Side-chain recognition between a nanobody and an O-spanin

The target is an O-spanin from an unclassified phage of the Autographiviridae, or possibly one domain of it. Its site combines helical surface with a stretch of loop, mixing nonpolar and charged side chains. The binder is a nanobody of 124 residues, numbered sequentially rather than by an antibody scheme. All structures and outcomes here are computed predictions, and none comes from an assay.

Target sequence: MLFPTMLLTSCGIGIPGELLKDCAVPYLKDGPVVNQDIIDLAIEREFALKSCNVDKKALREFVKKHPKLREK

Starting nanobody: QVQLQESGGGLVQAGGSLKLSCTASGLISSIRTMGWFRQIARKKREFVASIKVIYGLTNYLDSVKGRFIISRDDAKNTLYLQMNSLKPEDTAVYYCAAMARDPATLDGGYEVYWGQGTQVTVSS

Predicted starting complex, target first:
């Protein structure tokens, strides 16, 4: 197994750019805010976090399938 | 900018199956993630499942793993939830959700859009 060549020299293998984007952060809409809007925002931010964690899981699988990349 | 319409809810016996649909319209190219939430009576809305648009990656609430399957038909812009081995505890209003990039925000923020919900009732 050629472990040293599996490292950062894999420049020809593109990491999917969508997986590298910052996590989505939903914000309150402009205008007056009532308590239900805060509850809805908490749910929407949970959704955003779960979506972002799925991207991290996919990155771990990408690294696993590309032995030239090193995981620490 | 995104409209969601659910369908497929109804009454089913425990152990049965039901397939929910959610059709998206409007600025659908901005959608990055779709999902299902449910609201059991007198409880907060809880996450059920999600699917990423670009790579089809899925996530599930632990209690529905192996029983529910989320999928999407790109050509029809329709999200599905196949619900198998249904239990009375699955009785809820099920909501479709879409997380989309809002092109009107200067920082590229995201907005979550909701459907009006569809009732699923599982009898003992």
């Amino acid at each position: 197994m050629l472990f040293p060549t599996m490292l950062l020299t894999s420049c020809g293998i593109g990491i999917p750019g969508e997986l590298l984007k910052d996590c989505a952060v939903p914000y309150l809409k402009d205008g007056p805010v009532v308590n239900q809007d805060i509850i809805d925002l908490a749910i929407e931010r949970e959704f955003a976090l779960k979506s972002c964690n799925v991207d991290k899981k996919a990155l771990r699988e990408f690294v696993k399938k590309h032995p030239k990349l090193r995981e620490k | 900018q995104v409209q969601l319409q659910e369908s497929g809810g109804g009454l089913v016996q425990a152990g049965g199956s039901l397939k929910l649909s959610c059709t998206a319209s409007g600025l659908i190219s901005s959608i990055r993630t779709m999902g299902w939430f449910r609201q059991i009576a007198r409880k907060k809305r809880e996450f059920v499942a999600s699917i990423k648009v670009i790579y089809g990656l899925t996530n599930y609430l632990d209690s529905v793993k192996g029983r529910f399957i989320i999928s999407r038909d790109d050509a029809k812009n329709t999200l599905y939830l196949q619900m198998n081995s249904l239990k009375p505890e699955d009785t809820a209003v099920y909501y479709c959700a879409a997380m989309a990039r809002d092109p009107a925000t200067l920082d590229g923020g995201y907005e979550v859009y909701w459907g009006q919900g569809t009732q699923v009732t599982v009898s003992s």

At the outset, the binder's Thr33, Phe37, Ala97, Met99 and Val112 surround the target's Phe47. The binder's Arg32, Lys52 and Glu111 form salt bridges with the target's Glu18, Asp55 and Lys29, respectively. Each round makes replacements in the running best, initially this starting nanobody, and is compared with it.

The first round, Ser50 to Gln with Ile54 to Leu, leaves predicted binding about the same. Serine only grazes the target's Phe47, whereas the longer glutamine reaches the target's Lys50 and Ser51. Leucine rests on the target's Glu18 as isoleucine does. The extra reach brings no evident gain, and neither replacement is kept.

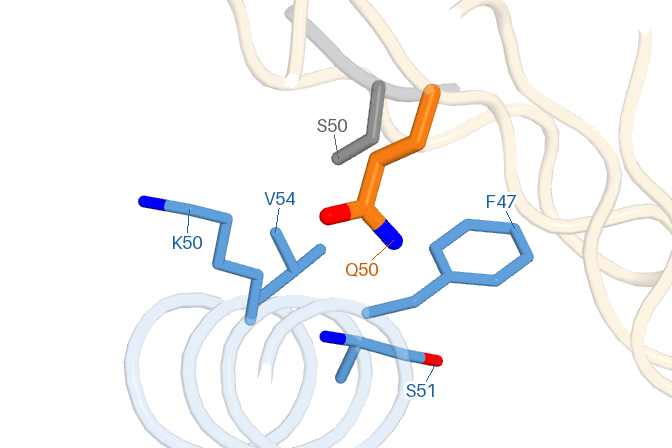
Ser50 to Gln near the target's Phe47, Lys50 and Ser51, with the old side chain gray, the new one orange and target residues blue. Here and below, any dashes link polar atoms that lie close in one sampled model; a bond that most other predictions lack is treated as absent in the text.

Lys52 to Arg with Ala97 to Lys is predicted to weaken binding greatly, and no reliable pose emerges. In the running best, Lys52 bonds to the target's Ser51 and Asp55, and Ala97 touches the target's Phe47. Arginine preserves the charge, so forcing a long, charged lysine against the aromatic ring seems the likelier fault.

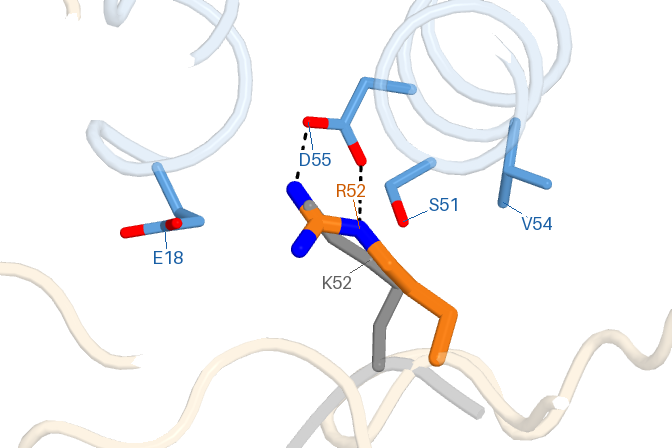
Lys52 to Arg near the target's Glu18, Ser51 and Asp55.

Gly35 to Ala with Met99 to Leu gives a better predicted binder. Alanine's methyl group packs against the target's Phe47, which glycine scarcely reaches, while leucine retains methionine's contacts with the target's Ala24, Phe47 and Ala48. A snugger nonpolar pocket is a plausible explanation, though the credit cannot be divided. This becomes the running best.

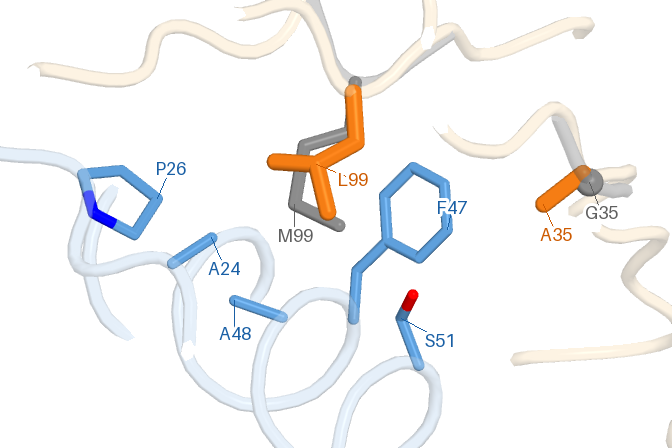
Met99 to Leu and Gly35 to Ala near the target's Ala24, Phe47 and Ala48.

Ser50 to Trp with Leu57 to Ile makes a much poorer predicted binder. Tryptophan lies against the target's Lys50 and Val54, and isoleucine keeps leucine's contact with that valine, but the binder's Asn59 loses it. Since glutamine is tolerated at position 50, the bulkier ring may be crowding its neighbors.

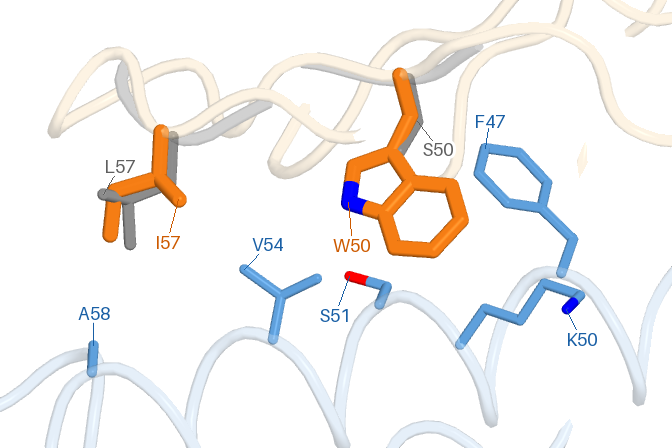
Leu57 to Ile and Ser50 to Trp near the target's Lys50 and Val54.

Thr33 to Arg with Leu99 to Lys sharply weakens predicted binding, leaving the pose uncertain. Both original residues pack on the target's Phe47, and the threonine also hydrogen-bonds to the target's Ser51. Long, charged side chains probably cannot fit here without giving up favorable contact with water.

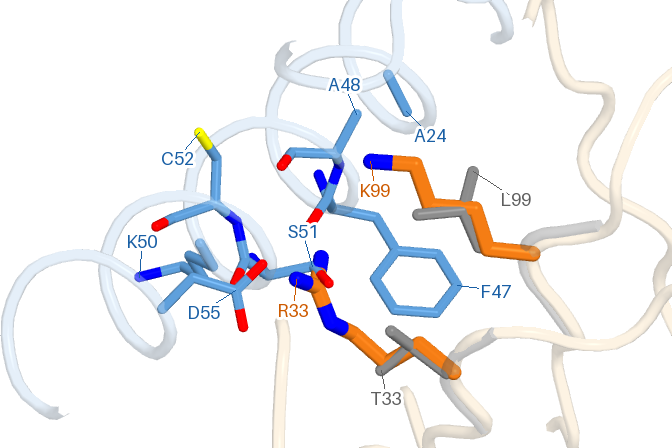
Leu99 to Lys and Thr33 to Arg, laid onto the earlier design's pose, near the target's Ala24, Phe47 and Ser51.

Arg32 to Leu with Tyr55 to His makes little difference to predicted binding. Leucine forfeits the salt bridge to the target's Glu18 but also removes a positive charge near the target's Lys21. Histidine leaves tyrosine's place on the target's Pro16, Glu18 and Leu19, settling on Val54 and Ala58 and hydrogen-bonding to Asp55. Gains and losses may cancel, and the running best stands.

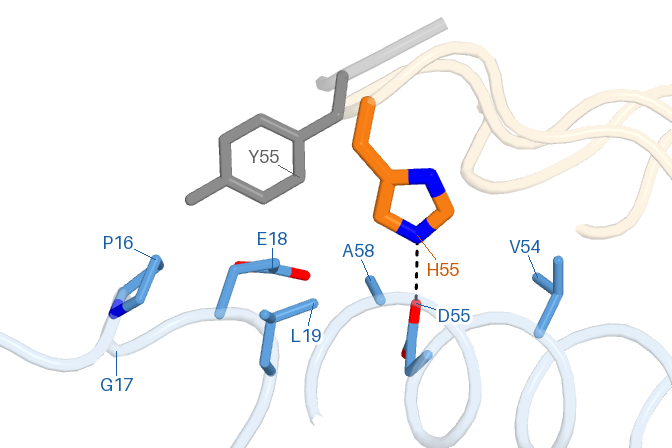
Tyr55 to His near the target's Pro16, Leu19, Val54 and Asp55.

Ile54 to Lys with Val112 to Thr is predicted to weaken binding. Lysine still packs on the target's Glu18 without forming a salt bridge, and threonine keeps valine's contacts with the target's Glu44 and Phe47. The unchanged contacts do not explain the loss, though a hydroxyl beside the aromatic ring may be costly.

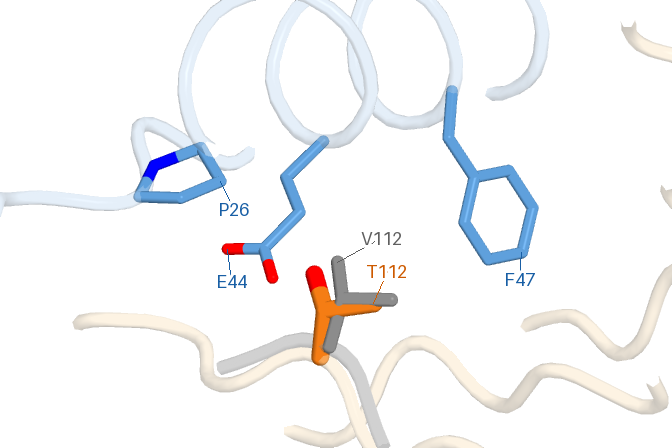
Val112 to Thr near the target's Pro26, Glu44 and Phe47.

A far poorer predicted binder results from Arg32 to Asn with Val112 to Tyr. Asparagine trades the salt bridge for hydrogen bonds to the target's Glu18 and Ser51. Tyrosine adds contact with the target's Pro26 and bonds to the backbone of its Glu44. However, the binder's Leu99 loses the target's Ala24 and Ala48, and the binder's Trp114 loses its hydrogen bond to Glu44, suggesting that the large ring disturbs the core.

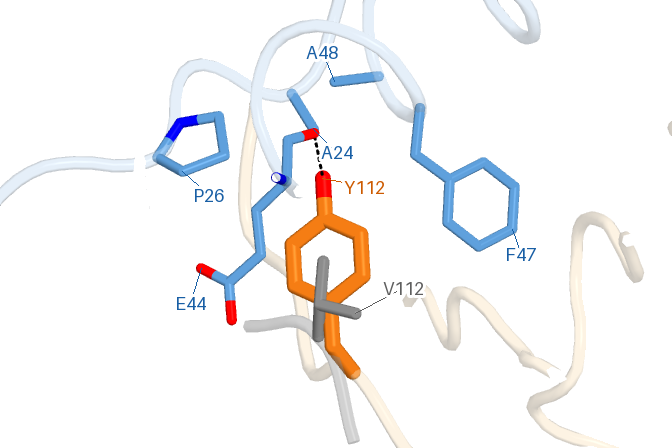
Val112 to Tyr near the target's Pro26, Glu44 and Phe47.

Lys52 to Asn with Tyr55 to Phe weakens predicted binding. Phenylalanine stays on the target's Pro16 and Leu19 but loses Glu18. Asparagine offers the target's Asp55 only a hydrogen bond and no longer bonds to its Ser51. The binder's Arg32 now pairs with that aspartate, apparently without making up the loss.

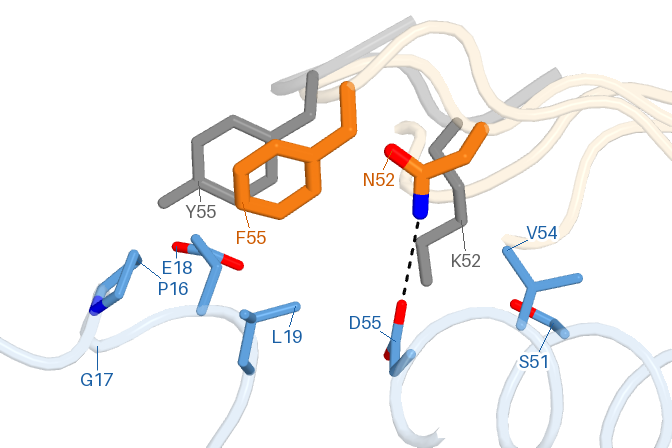
Tyr55 to Phe and Lys52 to Asn near the target's Pro16, Leu19, Ser51 and Asp55.

With Ile54 to Leu and Tyr110 to Phe, predicted binding is essentially unchanged. Leucine again rests on the target's Glu18, and phenylalanine covers the target's Ala24 as tyrosine does. The tyrosine hydroxyl therefore seems dispensable, but neither replacement is carried forward.

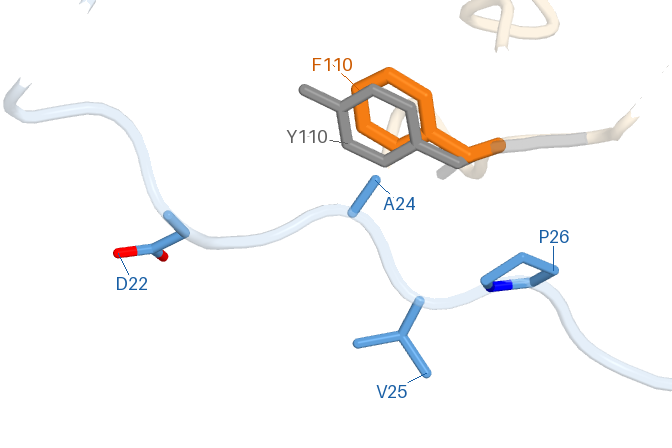
Tyr110 to Phe near the target's Asp22, Ala24 and Pro26.

Ala35 to Leu with Ala98 to Thr is predicted to weaken binding severely, and the complex cannot be modelled with confidence. In the running best, Ala35 packs on the target's Phe47 and Ala98 just brushes it. Both replacements add branched bulk where there is probably little room.

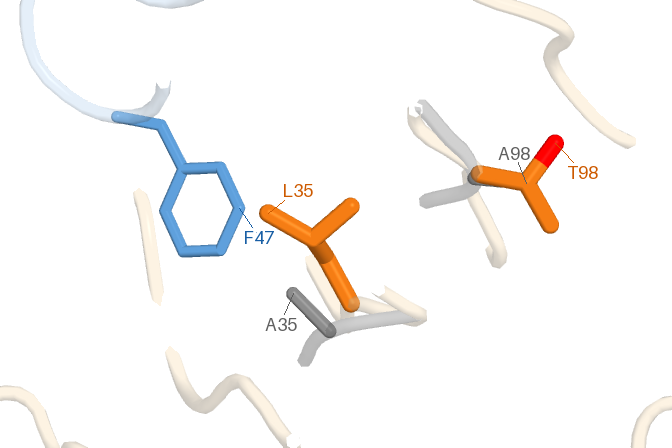
Ala35 to Leu and Ala98 to Thr near the target's Phe47.

Arg32 to Tyr with Leu57 to Asn yields neither a better nor a poorer predicted binder. In place of the salt bridge, tyrosine packs on the target's Glu18 and hydrogen-bonds to its Asp55. Asparagine largely withdraws from the target's Val54, which the binder's Lys52 now contacts. These peripheral contacts appear exchangeable, and the running best is retained.

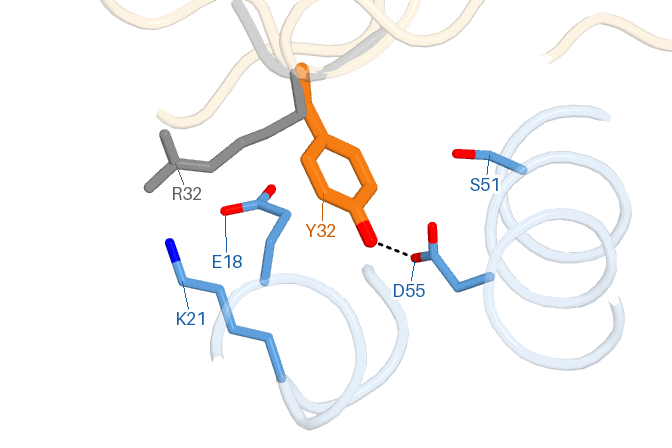
Arg32 to Tyr near the target's Glu18, Lys21 and Asp55.

Thr33 to Ile with Ala35 to Glu gives a much poorer predicted binder with no dependable pose. Isoleucine cannot reproduce threonine's hydrogen bond to the target's Ser51, and glutamate puts a charge where a methyl group meets the target's Phe47. Either could account for the result.

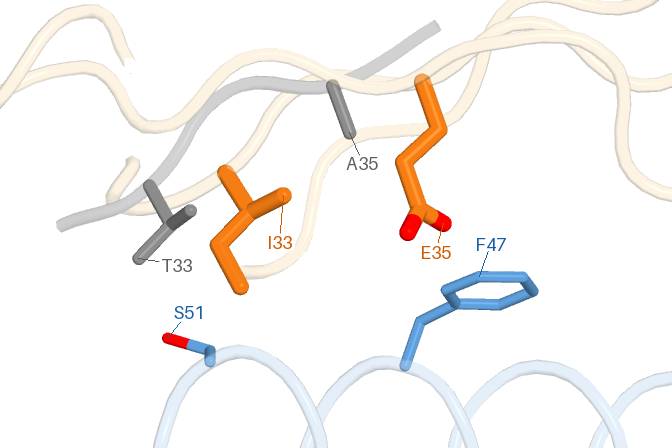
Thr33 to Ile and Ala35 to Glu near the target's Phe47 and Ser51.

Leu99 to Arg with Tyr110 to Trp greatly weakens predicted binding. Tryptophan stays on the target's Ala24, but arginine loses that contact while keeping Phe47 and Ala48. The binder's Thr33 stops packing on the target's Ser51, and the binder's Trp114 loses its hydrogen bond. As with lysine, a charge at position 99 seems ill suited to this nonpolar patch.

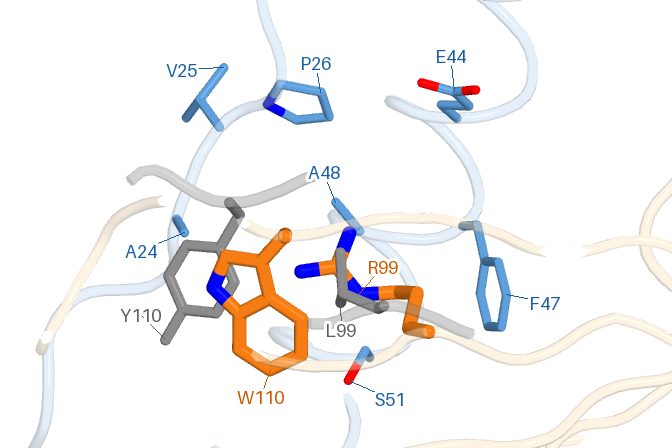
Leu99 to Arg and Tyr110 to Trp near the target's Ala24, Phe47 and Ala48.

Tyr55 to Gly with Gly109 to Arg is predicted to strengthen binding. Glycine abandons the target's Pro16, Glu18 and Leu19, while arginine reaches the target's Tyr27 from a position that had no stable contact. The binder's Arg32 gains bonds to the target's Asp55 and the backbone of Asp22, although the binder's Lys52 loses its bond to the target's Ser51. The new contacts presumably outweigh the lost ones, and both replacements enter the running best.

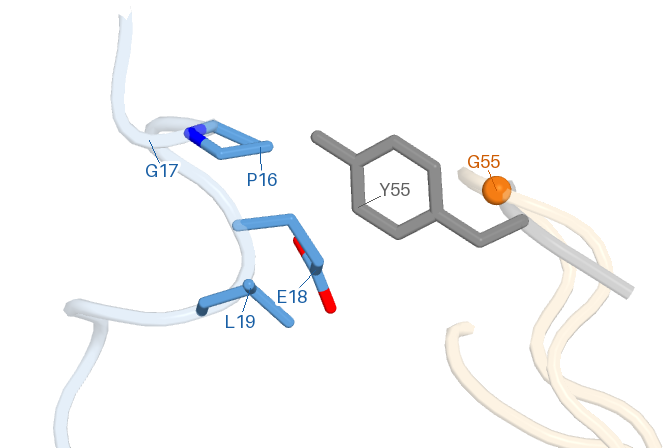
Tyr55 to Gly near the target's Pro16, Glu18 and Leu19.

Gly55 to Met with Glu111 to Tyr produces a better predicted binder. Methionine restores packing on the target's Pro16, Glu18 and Leu19. Tyrosine spreads across the target's Tyr27, Leu28 and Lys29, where glutamate touches only the lysine. The binder's Val112 gains a backbone hydrogen bond to Lys29, and the binder's Lys52 regains the target's Ser51. Broader coverage at both edges probably helps, and the pair is carried forward.

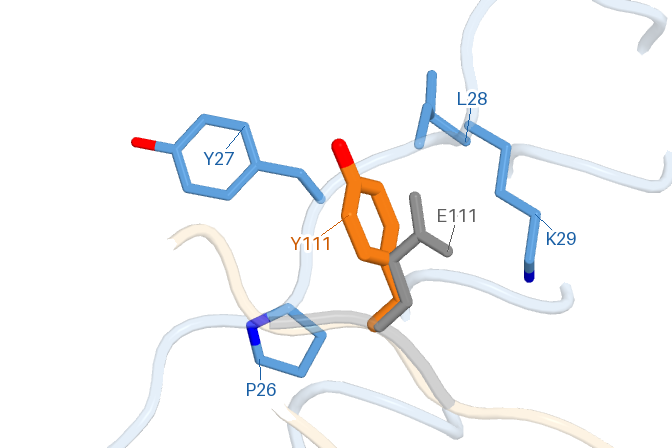
Glu111 to Tyr near the target's Tyr27, Leu28 and Lys29.

Leu57 to Asp with Tyr110 to Leu is predicted to weaken binding substantially. Aspartate still touches the target's Val54, and leucine keeps both the packing on the target's Ala24 and a backbone hydrogen bond with its Tyr27. Yet the binder's Arg32 loses its salt bridges. Because neutral asparagine is tolerated at position 57, repulsion from the target's Asp55 may contribute, as may the loss of the ring at 110.

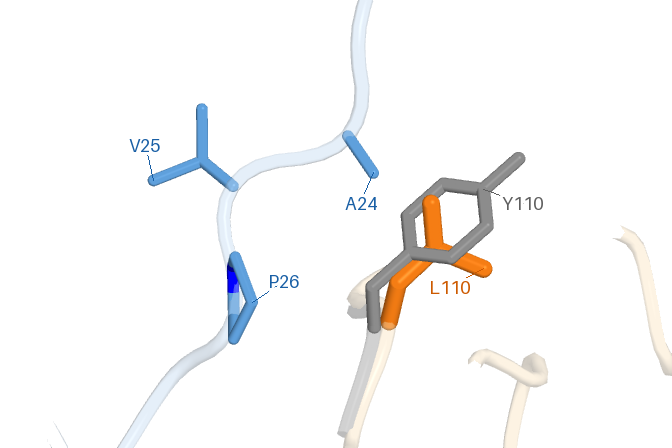
Tyr110 to Leu near the target's Ala24, Val25 and Pro26.

Ala35 to Val with Leu99 to Lys makes a far poorer predicted binder, without a trustworthy pose. Both original side chains pack on the target's Phe47. Valine probably crowds the ring while lysine brings charge beside it, though their effects cannot be separated.

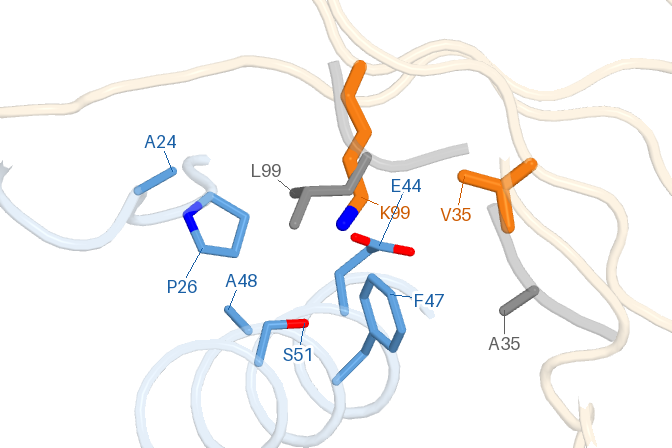
Leu99 to Lys and Ala35 to Val near the target's Ala24, Phe47 and Ala48.

The best design overall combines Gly35 to Ala, Tyr55 to Met, Met99 to Leu, Gly109 to Arg and Glu111 to Tyr. It is a far better predicted binder than the start, and its interface is modelled with confidence.

Final nanobody: QVQLQESGGGLVQAGGSLKLSCTASGLISSIRTMAWFRQIARKKREFVASIKVIMGLTNYLDSVKGRFIISRDDAKNTLYLQMNSLKPEDTAVYYCAALARDPATLDGRYYVYWGQGTQVTVSS

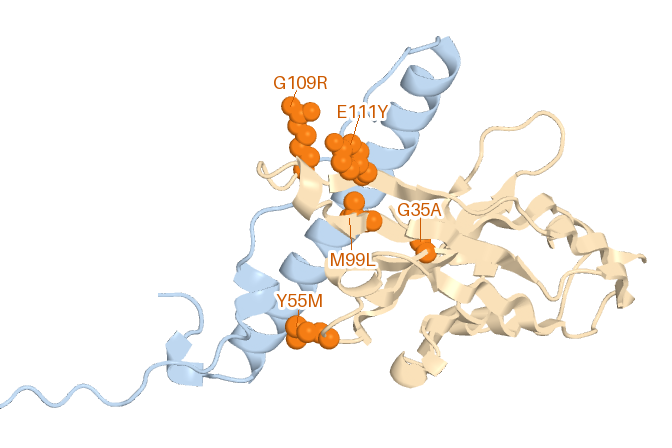
The whole final complex, with the target pale blue, the binder pale orange and side chains that differ from the start as orange spheres.

Although every replacement is tested with a partner, the predictions consistently favor a close, uncharged enclosure of the target's Phe47. The binder supplies it with Thr33, a small Ala35, Phe37 and aliphatic Leu99 and Val112, while its Trp114 covers the target's Ile43 and Glu44. They also favor lysine at binder position 52, bonded to the target's Ser51 and Asp55.

At the edges, the predictions favor Arg109 and aromatic residues at 110 and 111 along the target's loop from Ala24 to Lys29, with Met55 against the target's Pro16 and Leu19. Binder positions 32 and 55 accept varied chemistry. The features to avoid are charge at 33, 35, 97 or 99, anything larger than alanine at 35, a bulky ring at 50 or 112, and probably an acid at 57.